The target is a bacterial protein containing a cupin type-1 domain, and the binder is a nanobody, numbered sequentially along its chain rather than by an antibody scheme.

Target sequence: MDLTNLYDILTQSKVDENVGIKVEKLTGDNYFSFYVAEIAPQKYVRPHYHSKGNEIYQILEGNGLMKIGTVSLNKICWENEFNVKKGDCFTIVENKVHQLFNVDSQKLIAIFGCPASHLGNDRFFVE

Starting nanobody: DVQLQASGGGSVQAGGSLRLSCVASQNISDFIMLGWYRQVPGSQRERVALIVDSSKLYAGSVEGRFTISRDNAKNSIYLQMNNLKPEDSAVYYCRANRDDGYWGQGTQVTVSS

Predicted starting complex, target first:
């Protein structure tokens, strides 16, 4: 059993200041793993989806906008968007393209759980 | 890096209006996230109005009173502030998603009762 602290992991993480996004593994195995994401003010992740398995998000700090949609022929059809804040918990189901924006002047910190492949060969960017 | 210069602040009586302008040093047409924040001394900066892709987001305290807009041809964003209240008094800053961490001086808005 490994014990990790997400704040220690974030402090040690390197980030390209132009990207402003840290994503680090916390714990888990190939079937289910936890990750922490830290998004700098006014930054956002690239839109993407996964073909197998859900992602469960828990917002720990800050305020964001989560956009969710579908993809057809590598084009995004945005269907919904939600303001997300500290304490919010939600599921992104498989095959839904999603994009998280930090709409705040503070860091946005979330943890998310998913199969480990979502950080590897089961991650498809759409732009 | 994009440099942003905010202007248009001033003093106004409660119920009045002001229009803030922010001119960017570079083309902003590709920016999908830009807008306005404000800060009262001793507090953290708070979001006022933000353009995110095709959506506009407003703080609840200003919704219906403030309107954000952008003019890509002039590399500018604007904040129309109507029905101003004393609690809107703050330094207003404009930001874009190519953020270098520098907030600049902003523009002071002071609303007297």
């Amino acid at each position: 059993m490994d014990l990790t602290n997400l704040y220690d992991i974030l402090t040690q993480s390197k980030v390209d200041e132009n990207v402003g996004i840290k994503v680090e593994k916390l714990t888990g195995d190939n079937y289910f793993s936890f990750y922490v994401a830290e998004i700098a003010p006014q930054k956002y992740v690239r839109p993407h989806y996964h073909s197998k398995g859900n992602e469960i998000y828990q917002i720990l700090e800050g305020n964001g906008l989560m956009k969710i949609g579908t993809v057809s022929l590598n084009k995004i059809c945005w269907e919904n968007e939600f303001n997300v804040k500290k304490g919010d918990c939600f599921t992104i189901v498989e095959n839904k393209v999603h994009q998280l924006f930090n709409v705040d002047s503070q860091k946005l910190i979330a943890i998310f759980g998913c199969p480990a492949s979502h950080l590897g060969n089961d991650r498809f960017f759409v732009e | 890096d994009v440099q942003l210069q905010a202007s248009g602040g001033g003093s106004v009586q409660a119920g009045g209006s002001l229009r803030l302008s922010c001119v960017a040093s570079q083309n902003i047409s590709d920016f999908i996230m830009l807008g306005w924040y404000r800060q009262v001394p001793g507090s953290q900066r708070e979001r006022v109005a933000l353009i995110v892709d095709s959506s506009k987001l407003y703080a609840g305290s200003v919704e219906g009173r403030f309107t954000i807009s952008r003019d890509n041809a002039k590399n500018s964003i604007y904040l129309q502030m109507n029905n101003l209240k004393p609690e809107d008094s703050a330094v207003y800053y404009c930001r874009a998603n190519r953020d270098d961490g520098y907030w600049g001086q902003g523009t002071q808005v002071t609303v007297s009762s």

The site spans strands and loops of the target. The strands supply hydrophobic Leu65, Trp78 and Phe101 and polar Lys67, Glu81, Asn83 and Gln99. The loops supply Gln42 to Tyr44, Val103 to Gln106, and Glu127. The nanobody meets this surface with its CDR loops and part of its framework. All structures here, and all verdicts on whether a mutation helps binding, come from computation rather than measurement. Each mutant is built on, and compared with, the current lead, which at first is the starting nanobody.

What happens with histidine in place of Asn97, in CDR3? The mutation is predicted to weaken binding. Asparagine only grazes the target's Gln42, Lys43 and Tyr44, while histidine settles against Tyr44. That added packing does not explain the decline, and Asn97 stays.

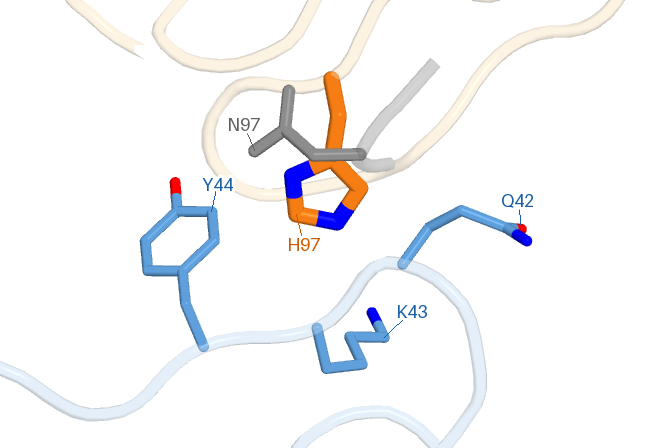
Histidine in place of Asn97 near target Gln42, Lys43 and Tyr44, with the old side chain gray, the new one orange and target residues blue. Only one of the repeated predictions is pictured each time, with dashes for its possible hydrogen bonds; some don't hold up in repeat predictions, and the text doesn't count them.

How does lysine in place of Val52, in CDR2, fare? This mutant is far less likely to bind, by the model. Valine rests on the target's Leu65 and Phe101, whereas the mutant has no reliable placement. Burying a charge against two hydrophobic side chains is probably costly.

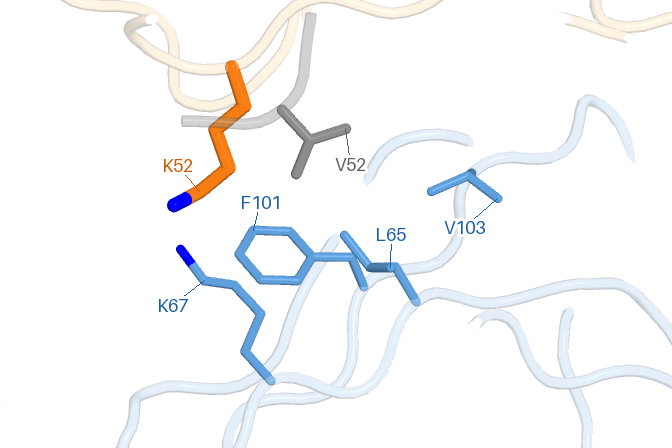
Lysine in place of Val52, laid onto the earlier pose, with target Leu65, Lys67, Phe101 and Val103.

What about threonine in place of Ser55, also in CDR2? It ranks about the same. Both hydroxyls hydrogen-bond to the target's Glu81, and threonine adds some packing on that residue. The extra methyl seems tolerated without benefit, so serine remains.

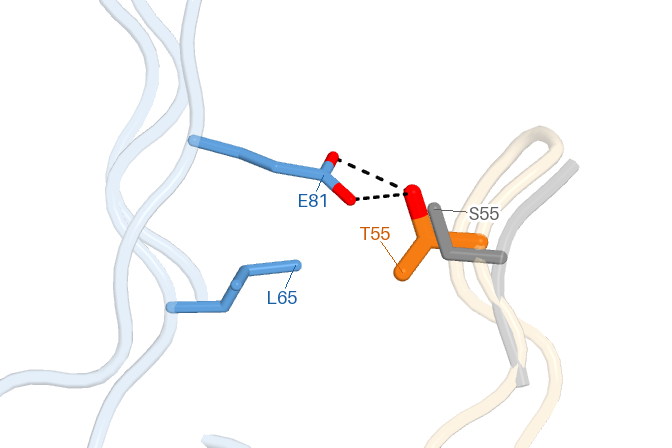
Threonine in place of Ser55 beside target Leu65 and Glu81.

What follows from proline in place of Asp53, in CDR2, with valine in place of Ala96, in CDR3? The pair is expected to reduce affinity sharply. Asp53 forms a salt bridge with the target's Lys67, and Ala96 has no steady partner. The mutant's pose is uncertain. Proline removes the charge and constrains the backbone, but valine could share the blame.

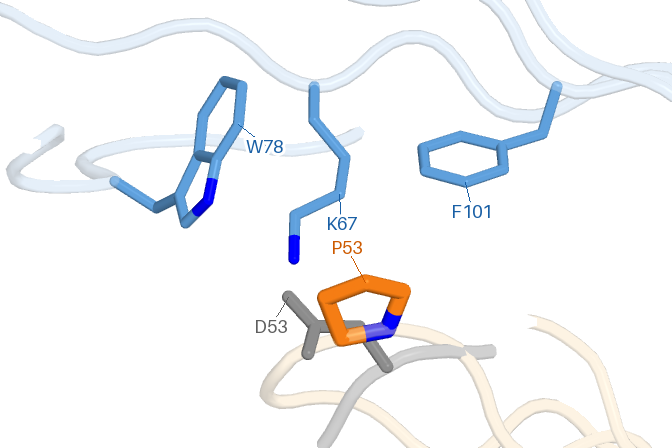
Proline in place of Asp53 near target Lys67, Trp78 and Phe101.

And histidine in place of Leu57, in CDR2, with glutamate in place of Asp99, in CDR3? Together they are expected to hurt. In the current lead, Leu57 lies against the target's Val103 and Asp99 brushes its Lys43. No dependable pose emerges for the mutant. A polar ring may suit Val103 less well than leucine does, though the two mutations cannot be separated.

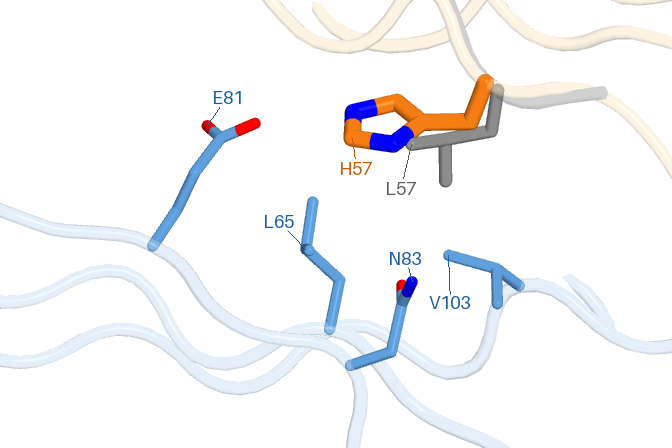
Histidine in place of Leu57 near target Leu65, Glu81, Asn83 and Val103.

What does isoleucine in place of Val52 do? It is predicted to strengthen binding, and this mutant becomes the current lead. Isoleucine keeps valine's contacts with the target's Leu65 and Phe101, and its extra carbon probably fills that hydrophobic patch more snugly. The gain comes even though the binder's Tyr37 and Arg95 both lose hydrogen bonds to target Gln42.

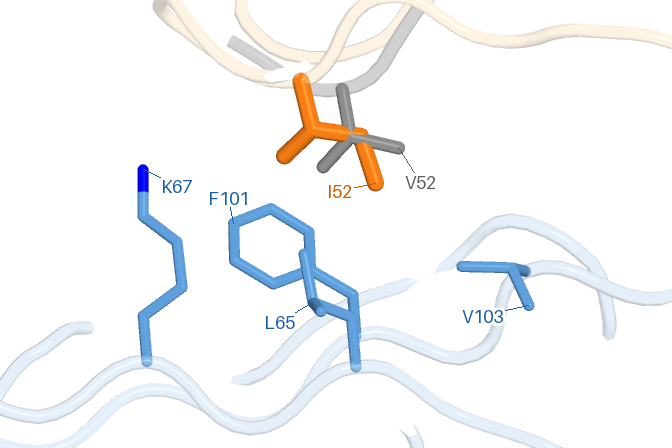
Isoleucine in place of Val52 with target Leu65, Lys67, Phe101 and Val103.

How does glycine in place of Arg95, in CDR3, compare? It ranks worse. Arginine leans on the target's Gln42, although its charge sits close to the like charge of target Lys43. Glycine removes that repulsion but hardly reaches Gln42, and the binder's Arg47 loses a salt bridge to target Asp104. Glycine may also leave the base of the loop too flexible.

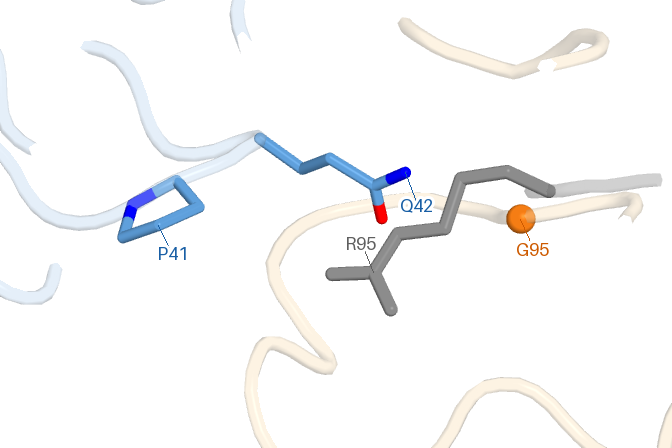
Glycine in place of Arg95 beside target Pro41 and Gln42.

What comes of phenylalanine in place of Ile52 with alanine in place of Ser55? The mutant is predicted to bind much more weakly, and it cannot be placed with confidence. An aromatic ring may be too bulky where isoleucine fits against the target's Leu65 and Phe101. Alanine also lacks the hydroxyl that bonds to target Glu81, so either mutation could contribute.

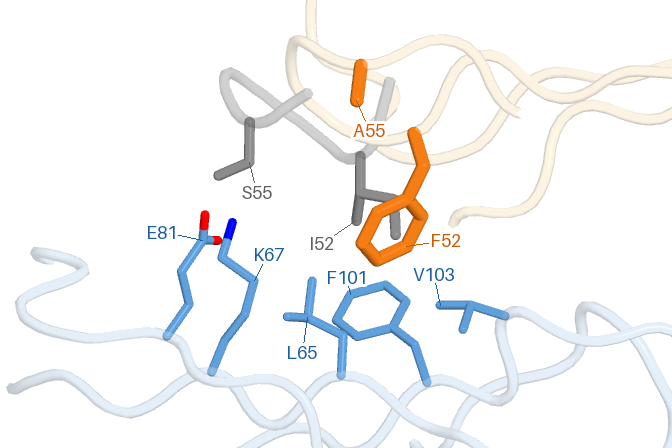
Phenylalanine in place of Ile52 and alanine in place of Ser55, with target Leu65, Glu81 and Phe101.

What is the effect of phenylalanine in place of Met33, in CDR1? It is expected to reduce affinity. Methionine touches the target's Gln42, Tyr44 and Val103. The ring keeps the first two and trades Val103 for Phe101 and Asn102. The binder's Tyr37 regains its hydrogen bond to Gln42 but loses one to the Val103 backbone, and binder Gln44 loses its bond to target Gln106. The rigid ring seems to shift neighbours that flexible methionine accommodates.

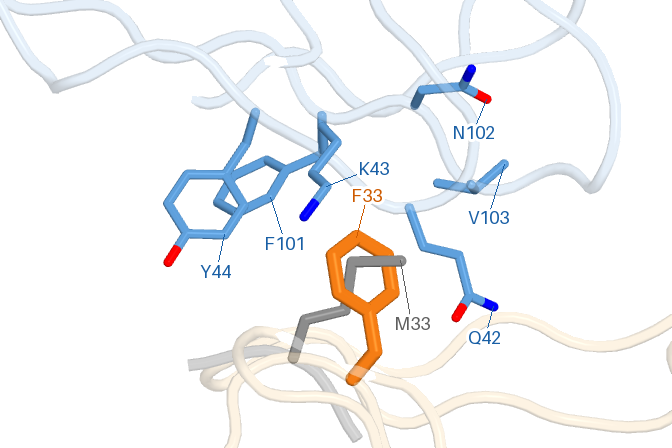
Phenylalanine in place of Met33 among target Gln42, Tyr44, Phe101, Asn102 and Val103.

What if asparagine stands in place of both Arg95 and Arg98, in CDR3? The pair is expected to help, and both mutations enter the current lead. Asn95 makes only slight contact with the target's Gln42, while position 98 keeps its backbone hydrogen bond to target Tyr44. The binder's Tyr37 recovers its bond to Gln42, though Met33 loses some packing. Less positive charge near target Lys43 may matter, but glycine also removed the charge at 95 and ranked worse. Neither asparagine can be credited alone.

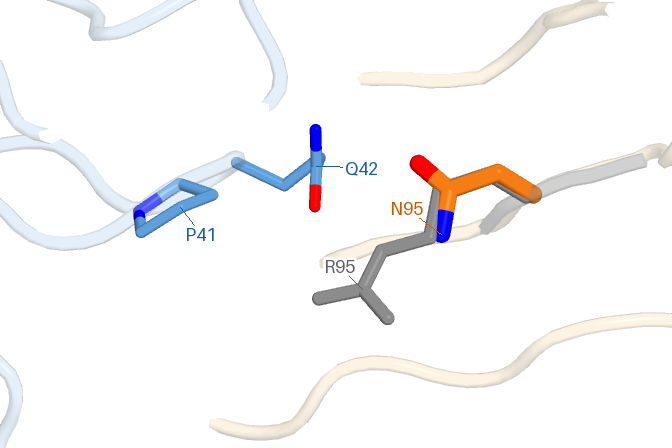
Asparagine in place of Arg95 beside target Pro41 and Gln42.

How about serine in place of Asn98 with tryptophan in place of Gly101, both in CDR3? This mutant ranks far worse. Position 98 still touches the target's Tyr44 but loses its backbone hydrogen bond. Gly101 skims target Lys43, whereas tryptophan finds no lasting partner. The binder's Asp99 also loses its backbone bond to Lys43, and Arg47 its salt bridge to target Asp104. One or both mutations probably reshape the loop.

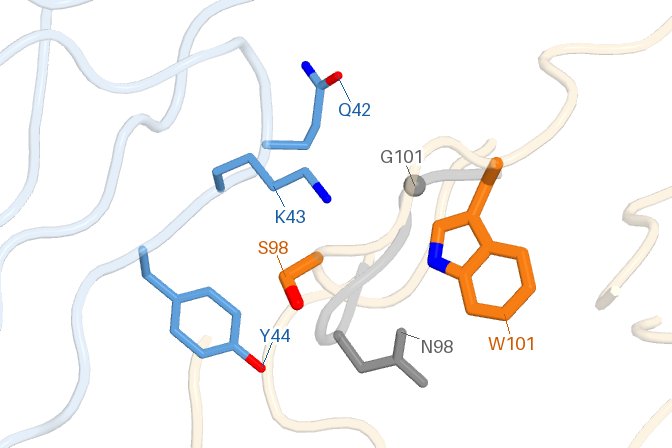
Serine in place of Asn98 and tryptophan in place of Gly101, with the old binder laid onto the new pose, near target Gln42, Lys43 and Tyr44.

What happens with arginine in place of Asp53? The mutant is more likely to bind, by the model, and takes over as the current lead. Aspartate's salt bridge to the target's Lys67 is gone, but the longer arginine lies along Lys67 and Trp78, hydrogen-bonds to Gln99 and forms a salt bridge with Glu127. The binder's Ser55 also gains a hydrogen bond to Lys67. A charge reversal can evidently pay when the new side chain reaches different partners.

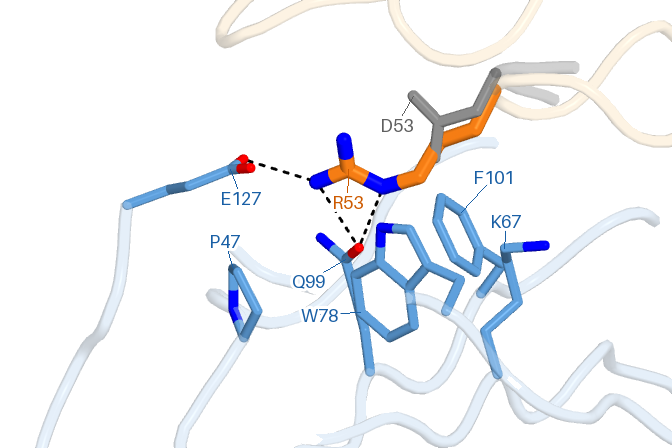
Arginine in place of Asp53 with target Lys67, Trp78, Gln99 and Glu127.

What does alanine in place of Ser55 do on its own? It is predicted to weaken binding. Serine now hydrogen-bonds to both Lys67 and Glu81 of the target, while alanine merely rests against Glu81. The hydroxyl, which can both donate and accept a bond, appears to be what counts.

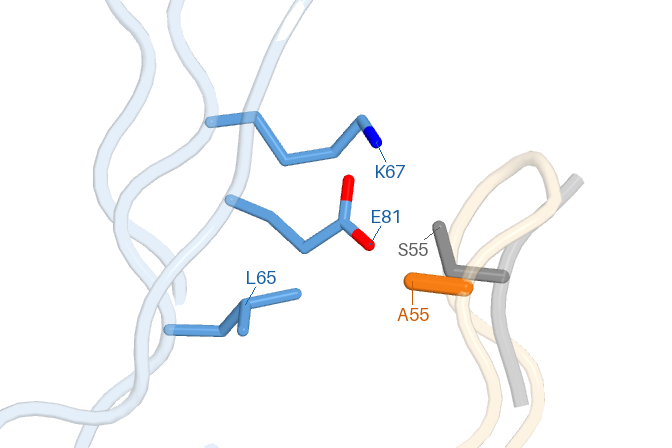
Alanine in place of Ser55 near target Leu65, Lys67 and Glu81.

And aspartate in place of Ser55? It is expected to hurt badly. Serine's two hydrogen bonds give way to a salt bridge with the target's Lys67, but the new negative charge sits close to target Glu81. Repulsion plausibly outweighs the bridge. Farther off, the backbone bond from binder Asn98 moves from target Tyr44 to Lys43.

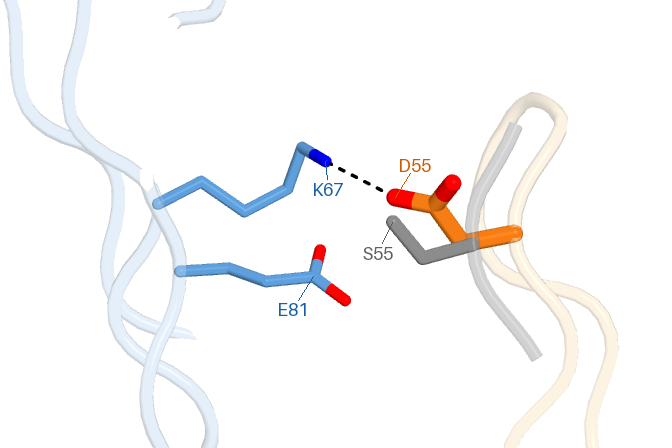
Aspartate in place of Ser55 with target Lys67 and Glu81.

How does valine in place of Ile32, in CDR1, fare with glutamate in place of Arg53? The combination ranks worse. Valine keeps isoleucine's contacts with the target's Tyr44 and Phe101, although neighbouring Met33 loses both. Glutamate only grazes target Lys67 and Gln99, giving up arginine's links to Trp78 and Glu127. That looks like the larger loss, but valine is not tested separately.

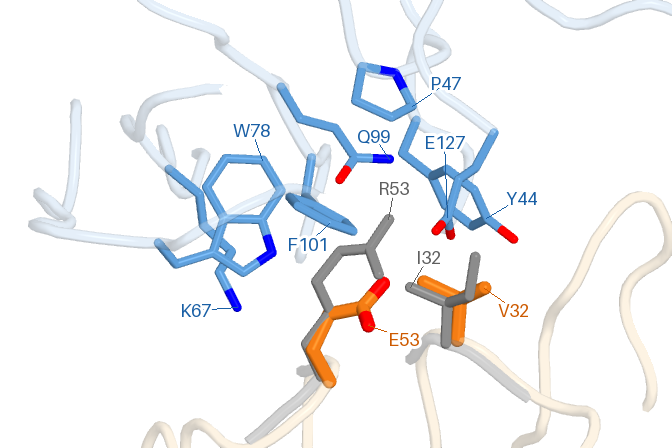
Valine in place of Ile32 and glutamate in place of Arg53, with target Tyr44, Lys67, Gln99, Phe101 and Glu127.

What results from threonine in place of Ile52 with valine in place of Arg53? Predicted affinity falls steeply, and no trustworthy pose is found. Threonine brings a hydroxyl to the spot facing the target's Leu65 and Phe101, while valine is too short and nonpolar to replace arginine's bonds to target Gln99 and Glu127. Both are plausible causes.

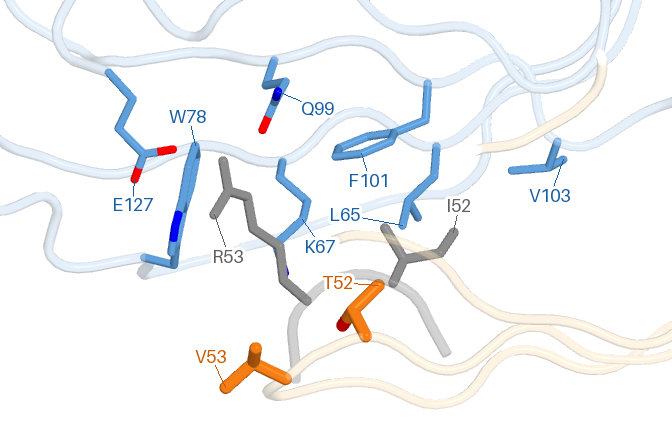
Threonine in place of Ile52 and valine in place of Arg53, laid onto the earlier pose, with target Leu65, Gln99, Phe101 and Glu127.

What about leucine in place of Arg53 with threonine in place of Leu57? This mutant is much less likely to bind, by the model. Leucine preserves the packing on the target's Lys67 and Trp78 but cannot bond to Gln99 or Glu127. Threonine exchanges contact with target Val103 for a hydrogen bond to Asn83. What is kept and gained apparently fails to cover the combined losses.

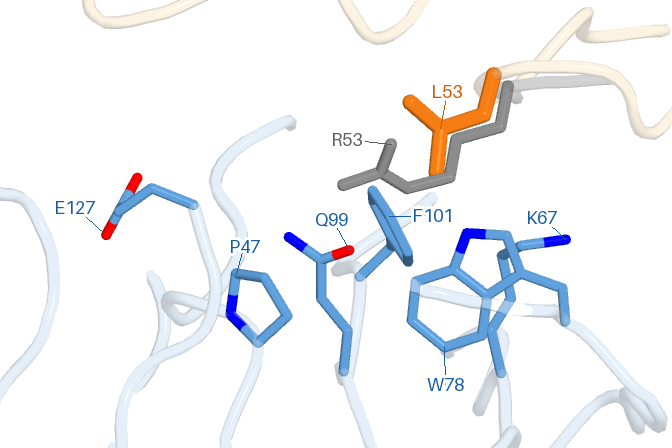
Leucine in place of Arg53 with target Lys67, Trp78, Gln99 and Glu127.

What happens with glycine in place of both Asn95 and Asp99? The pair is expected to reduce affinity. Position 95 still has only a light touch on the target's Gln42, and the backbone bond from position 99 switches from target Lys43 to Tyr44. The binder's Asn97 gains hydrogen bonds to Gln42 and Tyr44, while Tyr37 and Asn98 lose theirs. These trades give no clear explanation, though two glycines may loosen CDR3.

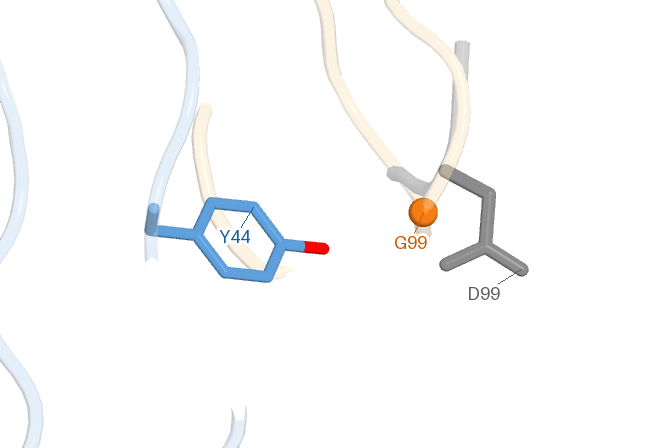
Glycine in place of Asp99 beside target Tyr44.

How does proline in place of Arg53 compare? It ranks far worse, and the mutant's position on the target is unresolved. Proline has neither the reach to lie along target Lys67 and Trp78 nor the polar tip for Gln99 and Glu127, and it may distort CDR2 as well.

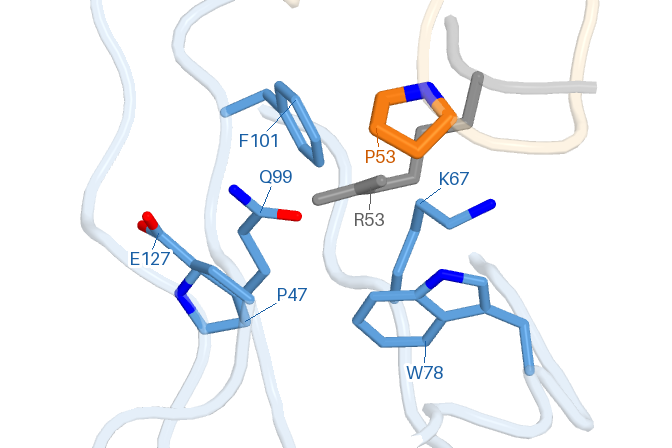
Proline in place of Arg53 near target Lys67, Trp78, Gln99 and Glu127.

The best design overall carries isoleucine in place of Val52, arginine in place of Asp53, and asparagine in place of both Arg95 and Arg98. It ranks far better than the starting nanobody, and its interface is predicted with confidence.

Final nanobody: DVQLQASGGGSVQAGGSLRLSCVASQNISDFIMLGWYRQVPGSQRERVALIIRSSKLYAGSVEGRFTISRDNAKNSIYLQMNNLKPEDSAVYYCNANNDDGYWGQGTQVTVSS

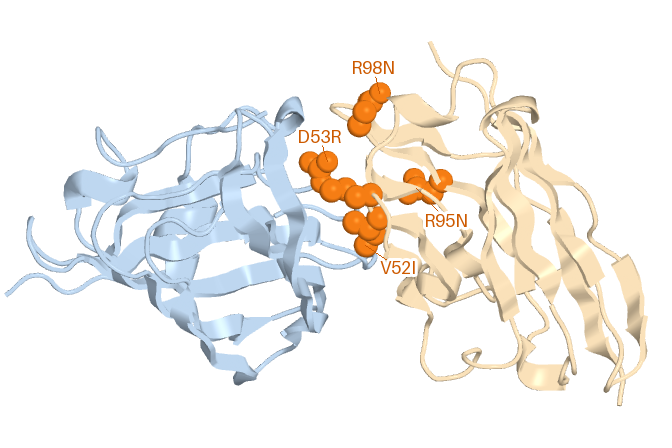
The whole final complex, with the target pale blue, the binder pale orange and the side chains that differ from the start as orange spheres.

Against this target, the predictions favor a CDR2 with three distinct chemistries. Binder position 52 wants a branched aliphatic side chain, best of those tried isoleucine, against the target's Leu65 and Phe101. Position 53 wants arginine, which reaches past target Trp78 to Gln99 and Glu127. Position 55 wants a small, neutral hydroxyl side chain between target Lys67 and Glu81.

Around these, the favored design keeps the binder's Ile32 and Met33 on target Tyr44 and Phe101, Leu50 and Leu57 on Val103, and framework Tyr37, Arg45 and Arg47 along the Val103 to Ser105 loop. CDR3 does best with asparagine at 95 and 98, supported only as a pair, and with its backbone bonded to target Lys43 and Tyr44.

The predictions argue against lysine at binder position 52, proline at 53, alanine or aspartate at 55, phenylalanine at 33, glycine at 95 and histidine at 97. Aromatic or polar residues at 52, polar residues at 57 and tryptophan at 101 also look unfavorable, though each is seen only alongside another mutation.